# Reading an antibody interface with a DUF493 protein

The target is a DUF493 domain-containing protein, possibly just one domain of it. Its binding site spans a helical patch, a stretch of beta sheet and nearby loops.

Target sequence: MSKEQNPEAFYTKLKSQLQDTTLWPAEYLYKFIIKSELNKIAEIEAIFNHLGAVIKTKESSNGKYTSVSINVRMKNPDQVIEKYKEVAKKIEGVISL

Starting antibody Fv: VH: QVQLVQSGAEVKKPGASVKVSCKASGYTFTRYAIHWVRQAPGQGLEWMGYILPLYDMISYHQNFKDRVTMTRDTSISTAYMELSRLRSDDTAVYYCARPRNPIGISISGYIWGQGTTVTVSS VL: DIVMSQSPSSLSASVGDRVTITCKSSQSSSSASILLQTLAWYQQKPGKSPKLLIYWAKRLQSGVPDRFSGSGSGTDFTLTISSLQPEDFATYYCQQSFDDVTFGQGTKLEIK

The two are predicted to dock like this:
Amino acid sequence: MSKEQNPEAFYTKLKSQLQDTTLWPAEYLYKFIIKSELNKIAEIEAIFNHLGAVIKTKESSNGKYTSVSINVRMKNPDQVIEKYKEVAKKIEGVISL
Amino acid sequence: QVQLVQSGAEVKKPGASVKVSCKASGYTFTRYAIHWVRQAPGQGLEWMGYILPLYDMISYHQNFKDRVTMTRDTSISTAYMELSRLRSDDTAVYYCARPRNPIGISISGYIWGQGTTVTVSS
Amino acid sequence: DIVMSQSPSSLSASVGDRVTITCKSSQSSSSASILLQTLAWYQQKPGKSPKLLIYWAKRLQSGVPDRFSGSGSGTDFTLTISSLQPEDFATYYCQQSFDDVTFGQGTKLEIK
Repeated sequence: MSKEQNPEAFYTKLKSQLQDTTLWPAEYLYKFIIKSELNKIAEIEAIFNHLGAVIKTKESSNGKYTSVSINVRMKNPDQVIEKYKEVAKKIEGVISL
Repeated sequence: QVQLVQSGAEVKKPGASVKVSCKASGYTFTRYAIHWVRQAPGQGLEWMGYILPLYDMISYHQNFKDRVTMTRDTSISTAYMELSRLRSDDTAVYYCARPRNPIGISISGYIWGQGTTVTVSS
Repeated sequence: DIVMSQSPSSLSASVGDRVTITCKSSQSSSSASILLQTLAWYQQKPGKSPKLLIYWAKRLQSGVPDRFSGSGSGTDFTLTISSLQPEDFATYYCQQSFDDVTFGQGTKLEIK
């Protein structure tokens, strides 16, 4: 999805869902899949470090990929979307879950 | 019309293996995960794992990781689940399922195949 | 290690009744927004695959009658059938799906 056409439609739908279902500020869980490369894990962590995020990683069954789970308190849905966009811009080949 | 069409029913003896196929149509196969879920007679739904076809990325539930192999052939839009060293308690209907959203969006809800009955009896 | 606990495990009701089925997550309440993003409800009739009714906790799937609705907050979620019809006898499952996928154990709804 991060390289798919019409990402703004995805974000618009997500914003609506987050506004309808959650009172903000609230915890949000990002889940990203990246190739198991130390550089990429560090790059993703750097995007979230200043927010006091709790970050966990787990390798896929075949070892080729790493799941990065980021639990972080967000002010509002726009901040959630801003971080999705920042990850997509800065990290090549990331897969969002 | 999104469709997941599974291979036919199987009868197996304990110790054998079974390989169930799931042919996808009506969408771009590589943009969505394929999950596998089974249901023993009279029981609930048990998640087995998923494969991301484009990336050949696989995640198995811990209960199955030593016996399950999930593969795909993107040229024919088909996913496979193979379960080895079958036991009688592996008797179940095995479903393939696709999330309604593509990779990159939170999973909420599946579109299901018709199911494949696997019977393991001595 | 998320457990989805459904209640009740079975019930009998008459045509026209309002029916409520609940599903509770063992996930902490601090993750409530994530549960809403992944929570789904299914209907399954004997010999058939599950059919999606509700996604994102509250959104009605296309082609599903509007007598079905979903609600929930925190870790507690509810499927409601506002006026039970004969074709609604089935087993109902909730599902969460953010790390591992977990289903509730099911609720069998029988029509009197």

Numbering runs sequentially along each chain. Binder residues are marked heavy or light, and unmarked residues belong to the target. All structures and binding effects here are computed rather than measured.

## Step 1

Weaker or stronger: the binder with heavy M57->F / light S31->D?

Prediction: Stronger than the start. In CDR-H2, heavy F57 keeps methionine's contacts with I33, S60 and Y65 and adds S67, suggesting that a ring covers this surface better. Light D31 in CDR-L1 grazes N71, where serine had no steady partner. The two effects cannot be separated, and both substitutions carry forward.

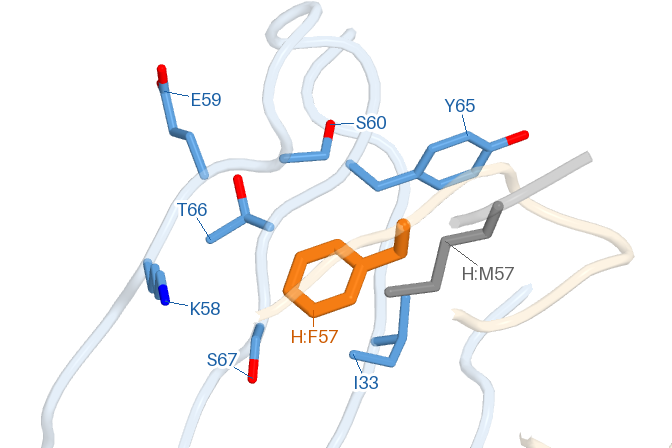
Heavy M57->F beside I33, S60, Y65 and S67, with the old side chain gray, the new one orange and target residues blue. Throughout, dashed lines are the polar contacts of just the one model drawn; the text goes by what most predictions agree on, which may be fewer bonds.

## Step 2

Up, down or flat: how does heavy G104->V / light Q37->L / light W56->L affect binding?

Prediction: Down, so the step 1 design stays. In CDR-H3, heavy V104 trades a backbone hydrogen bond with S96 for contact with L14. Light L37 in CDR-L1 gains L18 but cannot keep glutamine's hydrogen bond to the L29 backbone. Light L56 in CDR-L2 retains Q17 and T21 but loses L18. The new nonpolar contacts may not repay the lost bonds.

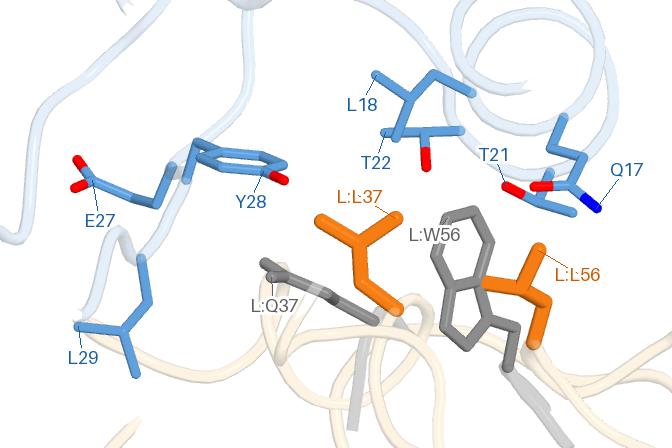
Light Q37->L / light W56->L near Q17, L18, T21, Y28 and L29.

## Step 3

Assume heavy Y55->W / light L36->I is introduced. Does binding drop?

Prediction: Yes, it drops, and neither substitution is kept. Heavy W55 in CDR-H2 rests against Y65 and I95, as tyrosine does. Light I36 in CDR-L1 brushes T21, where leucine also reaches T22. These small differences do not explain the loss.

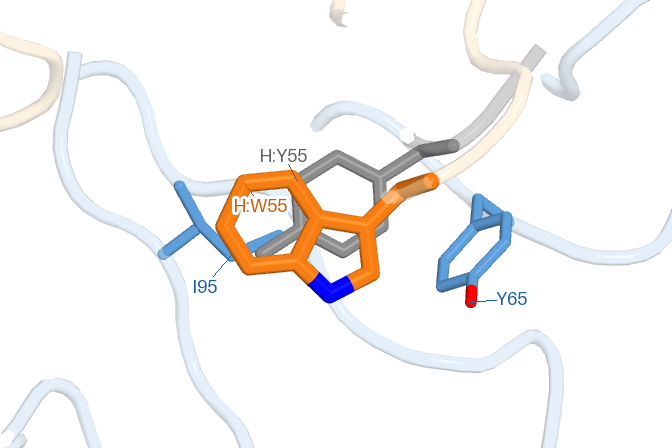
Heavy Y55->W beside Y65 and I95.

## Step 4

Does heavy D56->T / heavy I103->L / light W56->S weaken or strengthen the grip?

Prediction: It weakens it greatly, and the set is dropped. Beforehand, heavy D56 in CDR-H2 skims N62, heavy I103 in CDR-H3 skims I95 through L97, and light W56 lies against Q17, L18 and T21. The variant cannot be placed reliably on the target, so losing the large ring is only a plausible cause.

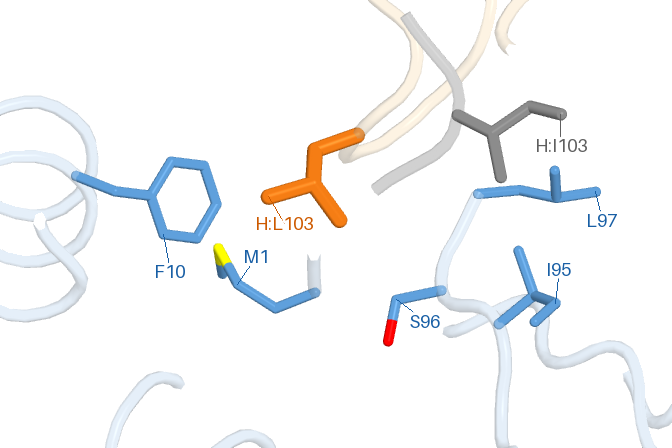
Heavy I103->L near I95, S96 and L97, with the variant laid onto the earlier design's pose.

## Step 5

Weaker or stronger: heavy Y55->W alone?

Prediction: Weaker, so tyrosine stays. Both rings contact Y65 and I95, leaving the reason unclear. Tryptophan may fit less neatly, or the tyrosine hydroxyl may matter.

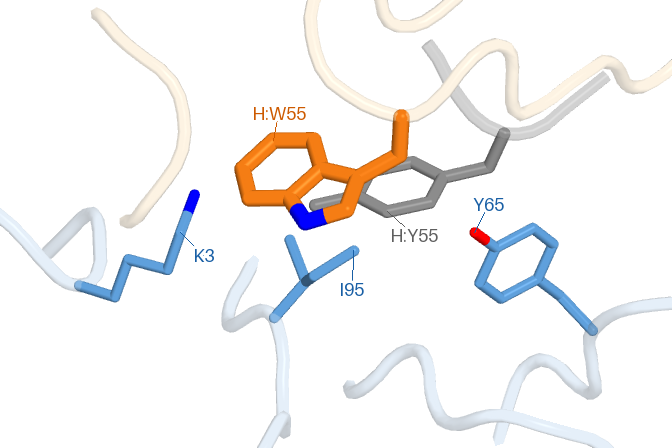
Heavy Y55->W with K3, Y65 and I95.

## Step 6

Up, down or flat: where does heavy G104->P / light F98->G take binding?

Prediction: Up, and both carry forward. Heavy P104 gives up the backbone bond with S96 and meets L14, perhaps also stiffening its loop. In CDR-L3, light G98 exchanges ring contact with L29 for a backbone hydrogen bond to K31. Elsewhere, light Q37 settles against L29 and light R59 loses its salt bridge with D20, so the gain may reflect a broader repositioning.

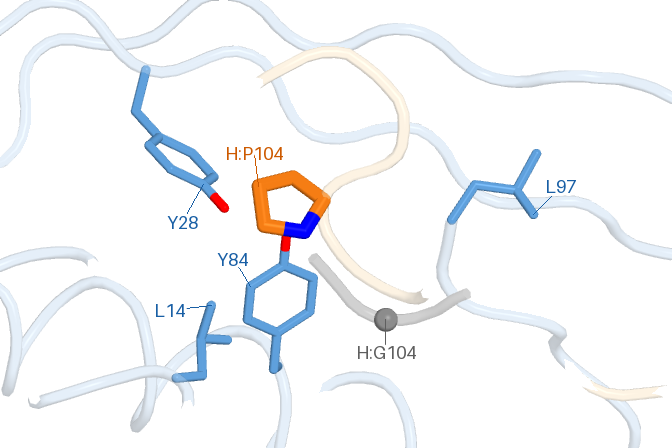
Heavy G104->P near L14, Y28, Y84 and L97, with the old binder laid onto the new pose.

## Step 7

Suppose heavy I105->A is introduced. Does binding drop?

Prediction: No, it rises, and alanine is kept. In CDR-H3, isoleucine presses against L97, whereas alanine only brushes it. Less contact does not itself explain a gain, but the smaller side chain may relieve crowding.

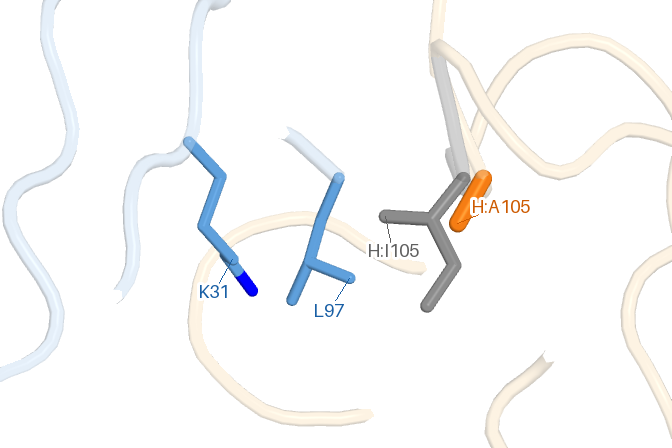
Heavy I105->A beside K31 and L97.

## Step 8

Would heavy P104->G / heavy I107->F loosen or tighten the grip?

Prediction: It loosens it greatly, so the step 7 design stays. Heavy P104 by now lies against Y28, while glycine only grazes F10, Y84 and L97. Also in CDR-H3, heavy F107 loses isoleucine's faint contact with T21 and finds no steady partner. Extra flexibility, extra bulk or both may unsettle the loop.

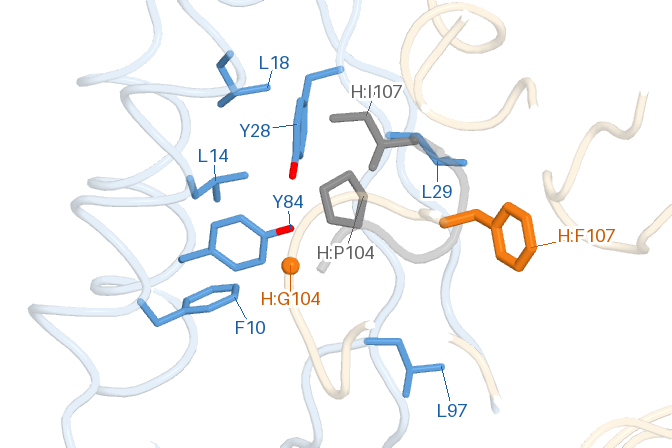
Heavy P104->G / heavy I107->F near F10, Y28, Y84 and L97.

## Step 9

Weaker or stronger: the binder with light D99->E?

Prediction: Neither, and aspartate stays. In CDR-L3, light D99 hydrogen-bonds to S69 and, through its backbone, to K31. The longer glutamate merely skims these and K56. A new bond from heavy S59 to K58 may partly compensate.

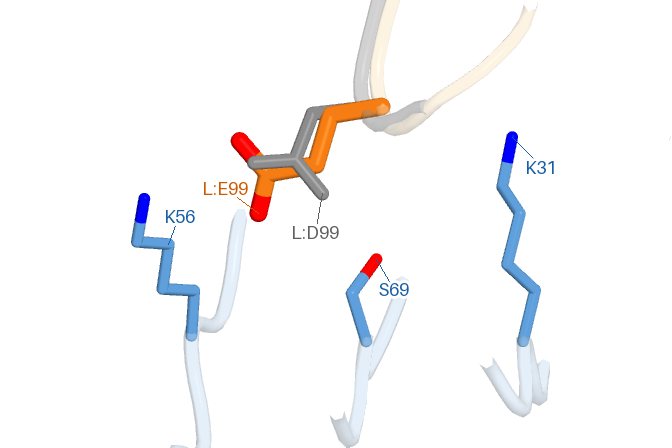
Light D99->E beside K31, K56 and S69.

## Step 10

Up, down or flat: how does light Q37->K affect binding?

Prediction: Sharply down, so glutamine stays. Light Q37 lies against Y28 and L29 and hydrogen-bonds to the L29 backbone. Lysine keeps Y28 but leaves L29, bonding to the E27 backbone instead. A neutral amide, able to both donate and accept hydrogen bonds, probably suits this strand better.

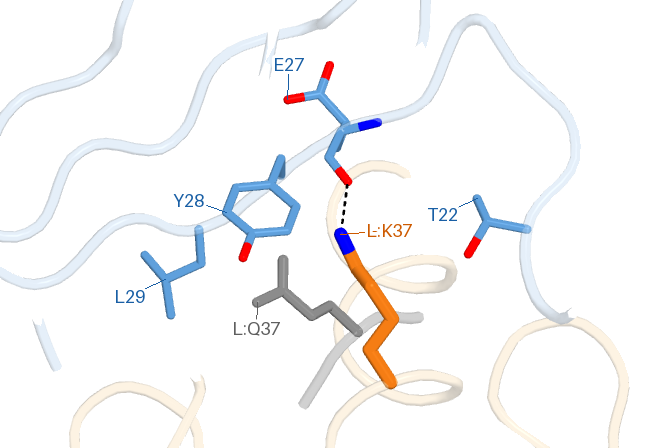
Light Q37->K beside E27, Y28 and L29.

## Step 11

Assume heavy A33->P / heavy I107->L / light D31->S is introduced. Does binding drop?

Prediction: No, it rises, and all three carry forward. Heavy P33 in CDR-H1 gains a faint contact with L97, heavy L107 leaves T21, and restoring light S31 removes a salt bridge with K56. These local changes hardly explain the gain. It may arise elsewhere, as heavy F57 reaches T66, heavy S59 bonds to K58 and light L35 meets E27.

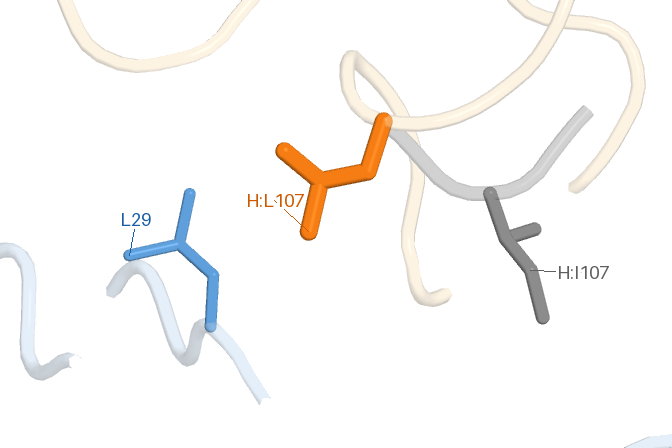
Heavy I107->L near L29, with the old binder laid onto the new pose.

## Step 12

Does heavy L107->I / light W56->Q weaken or strengthen the grip?

Prediction: It weakens it greatly, and neither is kept. Light W56 covers T21, T22 and Y28, whereas glutamine reaches Q17 and T21. Heavy I107 brushes L14 and Q17, where leucine has no steady contact. Losing the broad aromatic surface is a likely cost, though the pair does not isolate it.

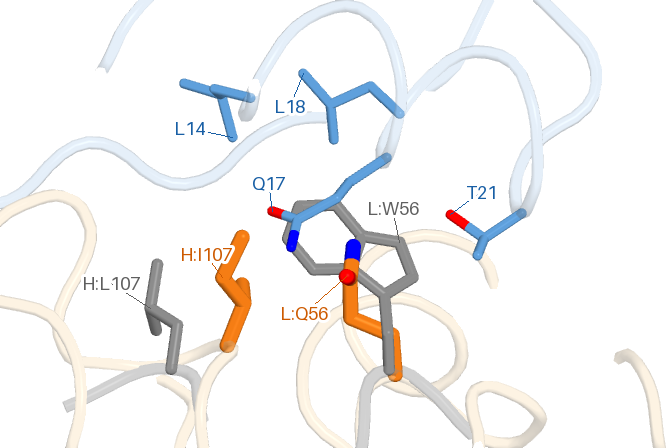
Light W56->Q / heavy L107->I near L14, Q17, L18 and T21, with the old binder laid onto the new pose.

## Step 13

Weaker or stronger: heavy I58->E / heavy P104->G / light S30->G?

Prediction: Neither, so the best design so far stands. Heavy E58 in CDR-H2 preserves the backbone pairing with S61. Heavy G104 trades proline's now faint contacts for a backbone bond with L97, which may be why glycine is tolerated here. Light position 30 in CDR-L1 has no steady partner either way.

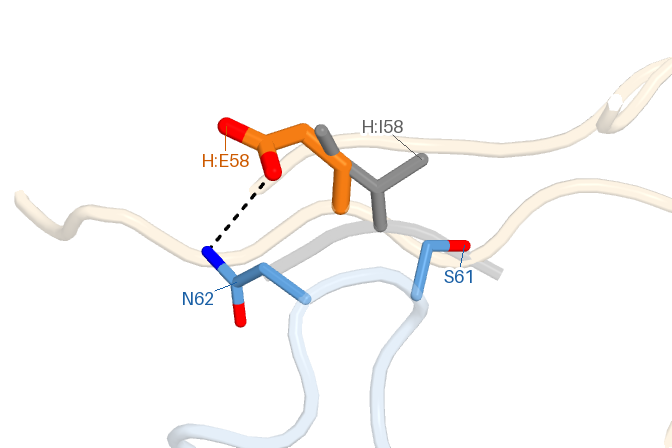
Heavy I58->E beside S61 and N62.

## Step 14

Up, down or flat: what does heavy P33->R / heavy S106->D / light R59->Y do to binding?

Prediction: Sharply down, and the set is dropped. Heavy R33 contacts L97 more fully than proline but brings positive charge near K31. Heavy D106 in CDR-H3 forms a salt bridge with K31, where serine had no steady contact. In CDR-L2, light Y59 replaces a bond to the D20 backbone with another bond to D20 and lies against Q17, D20 and T21. Charge repulsion, or heavy I103 losing Y84, may outweigh these additions.

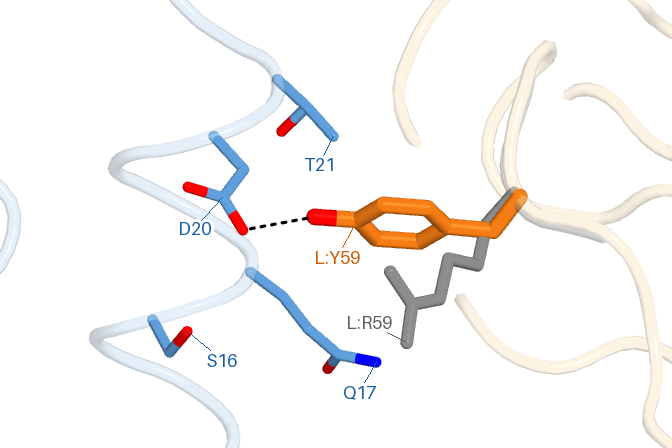
Light R59->Y near Q17, D20 and T21, with the old binder laid onto the new pose.

## Step 15

Suppose heavy I58->E is introduced alone. Does binding drop?

Prediction: No, it stays level, and isoleucine is retained. Glutamate swaps packing against S61 for a hydrogen bond to it. The backbone pairing survives, suggesting that it matters more than the side chain.

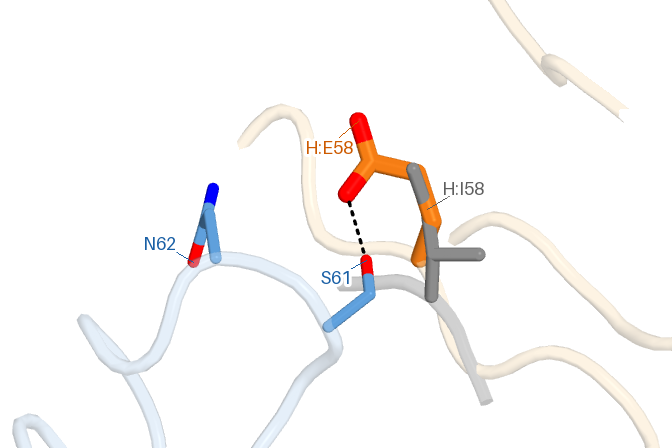
Heavy I58->E with S61 and N62.

## What the predictions favor

The step 11 design is the best overall and is predicted to bind far better than the start. It carries heavy A33->P / M57->F / G104->P / I105->A / I107->L and light F98->G.

Final sequences: VH: QVQLVQSGAEVKKPGASVKVSCKASGYTFTRYPIHWVRQAPGQGLEWMGYILPLYDFISYHQNFKDRVTMTRDTSISTAYMELSRLRSDDTAVYYCARPRNPIPASLSGYIWGQGTTVTVSS VL: DIVMSQSPSSLSASVGDRVTITCKSSQSSSSASILLQTLAWYQQKPGKSPKLLIYWAKRLQSGVPDRFSGSGSGTDFTLTISSLQPEDFATYYCQQSGDDVTFGQGTKLEIK

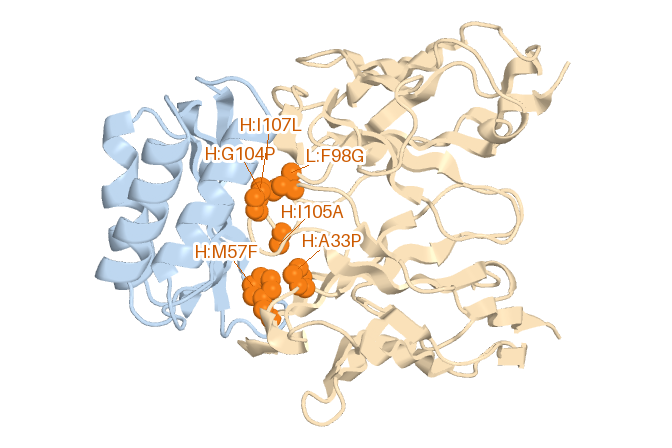
The whole final complex, with the target pale blue, the binder pale orange and side chains that differ from the start as orange spheres.

On the heavy chain, the predictions favor tyrosine at 55 against Y65 and I95, with a hydrogen bond to the G93 backbone, and a small alanine at 105 beside L97. Heavy F57 covers the surface around I33 and Y65, while nonpolar heavy L52 and heavy I103 both meet L97. Heavy position 58 pairs with S61 through its backbone and accepts isoleucine or glutamate. Among the retained substitutions, only heavy I105->A is tested alone.

On the light chain, they favor glutamine at 37 along Y28 and L29, and probably tryptophan at 56 against T21, T22 and Y28. Every variant lacking that tryptophan fares worse, though each has other substitutions too. The light G98 backbone and acidic light D100 engage K31 and K58, respectively.

The predictions argue against tryptophan at heavy 55 and lysine at light 37, and more tentatively against positive charge near K31.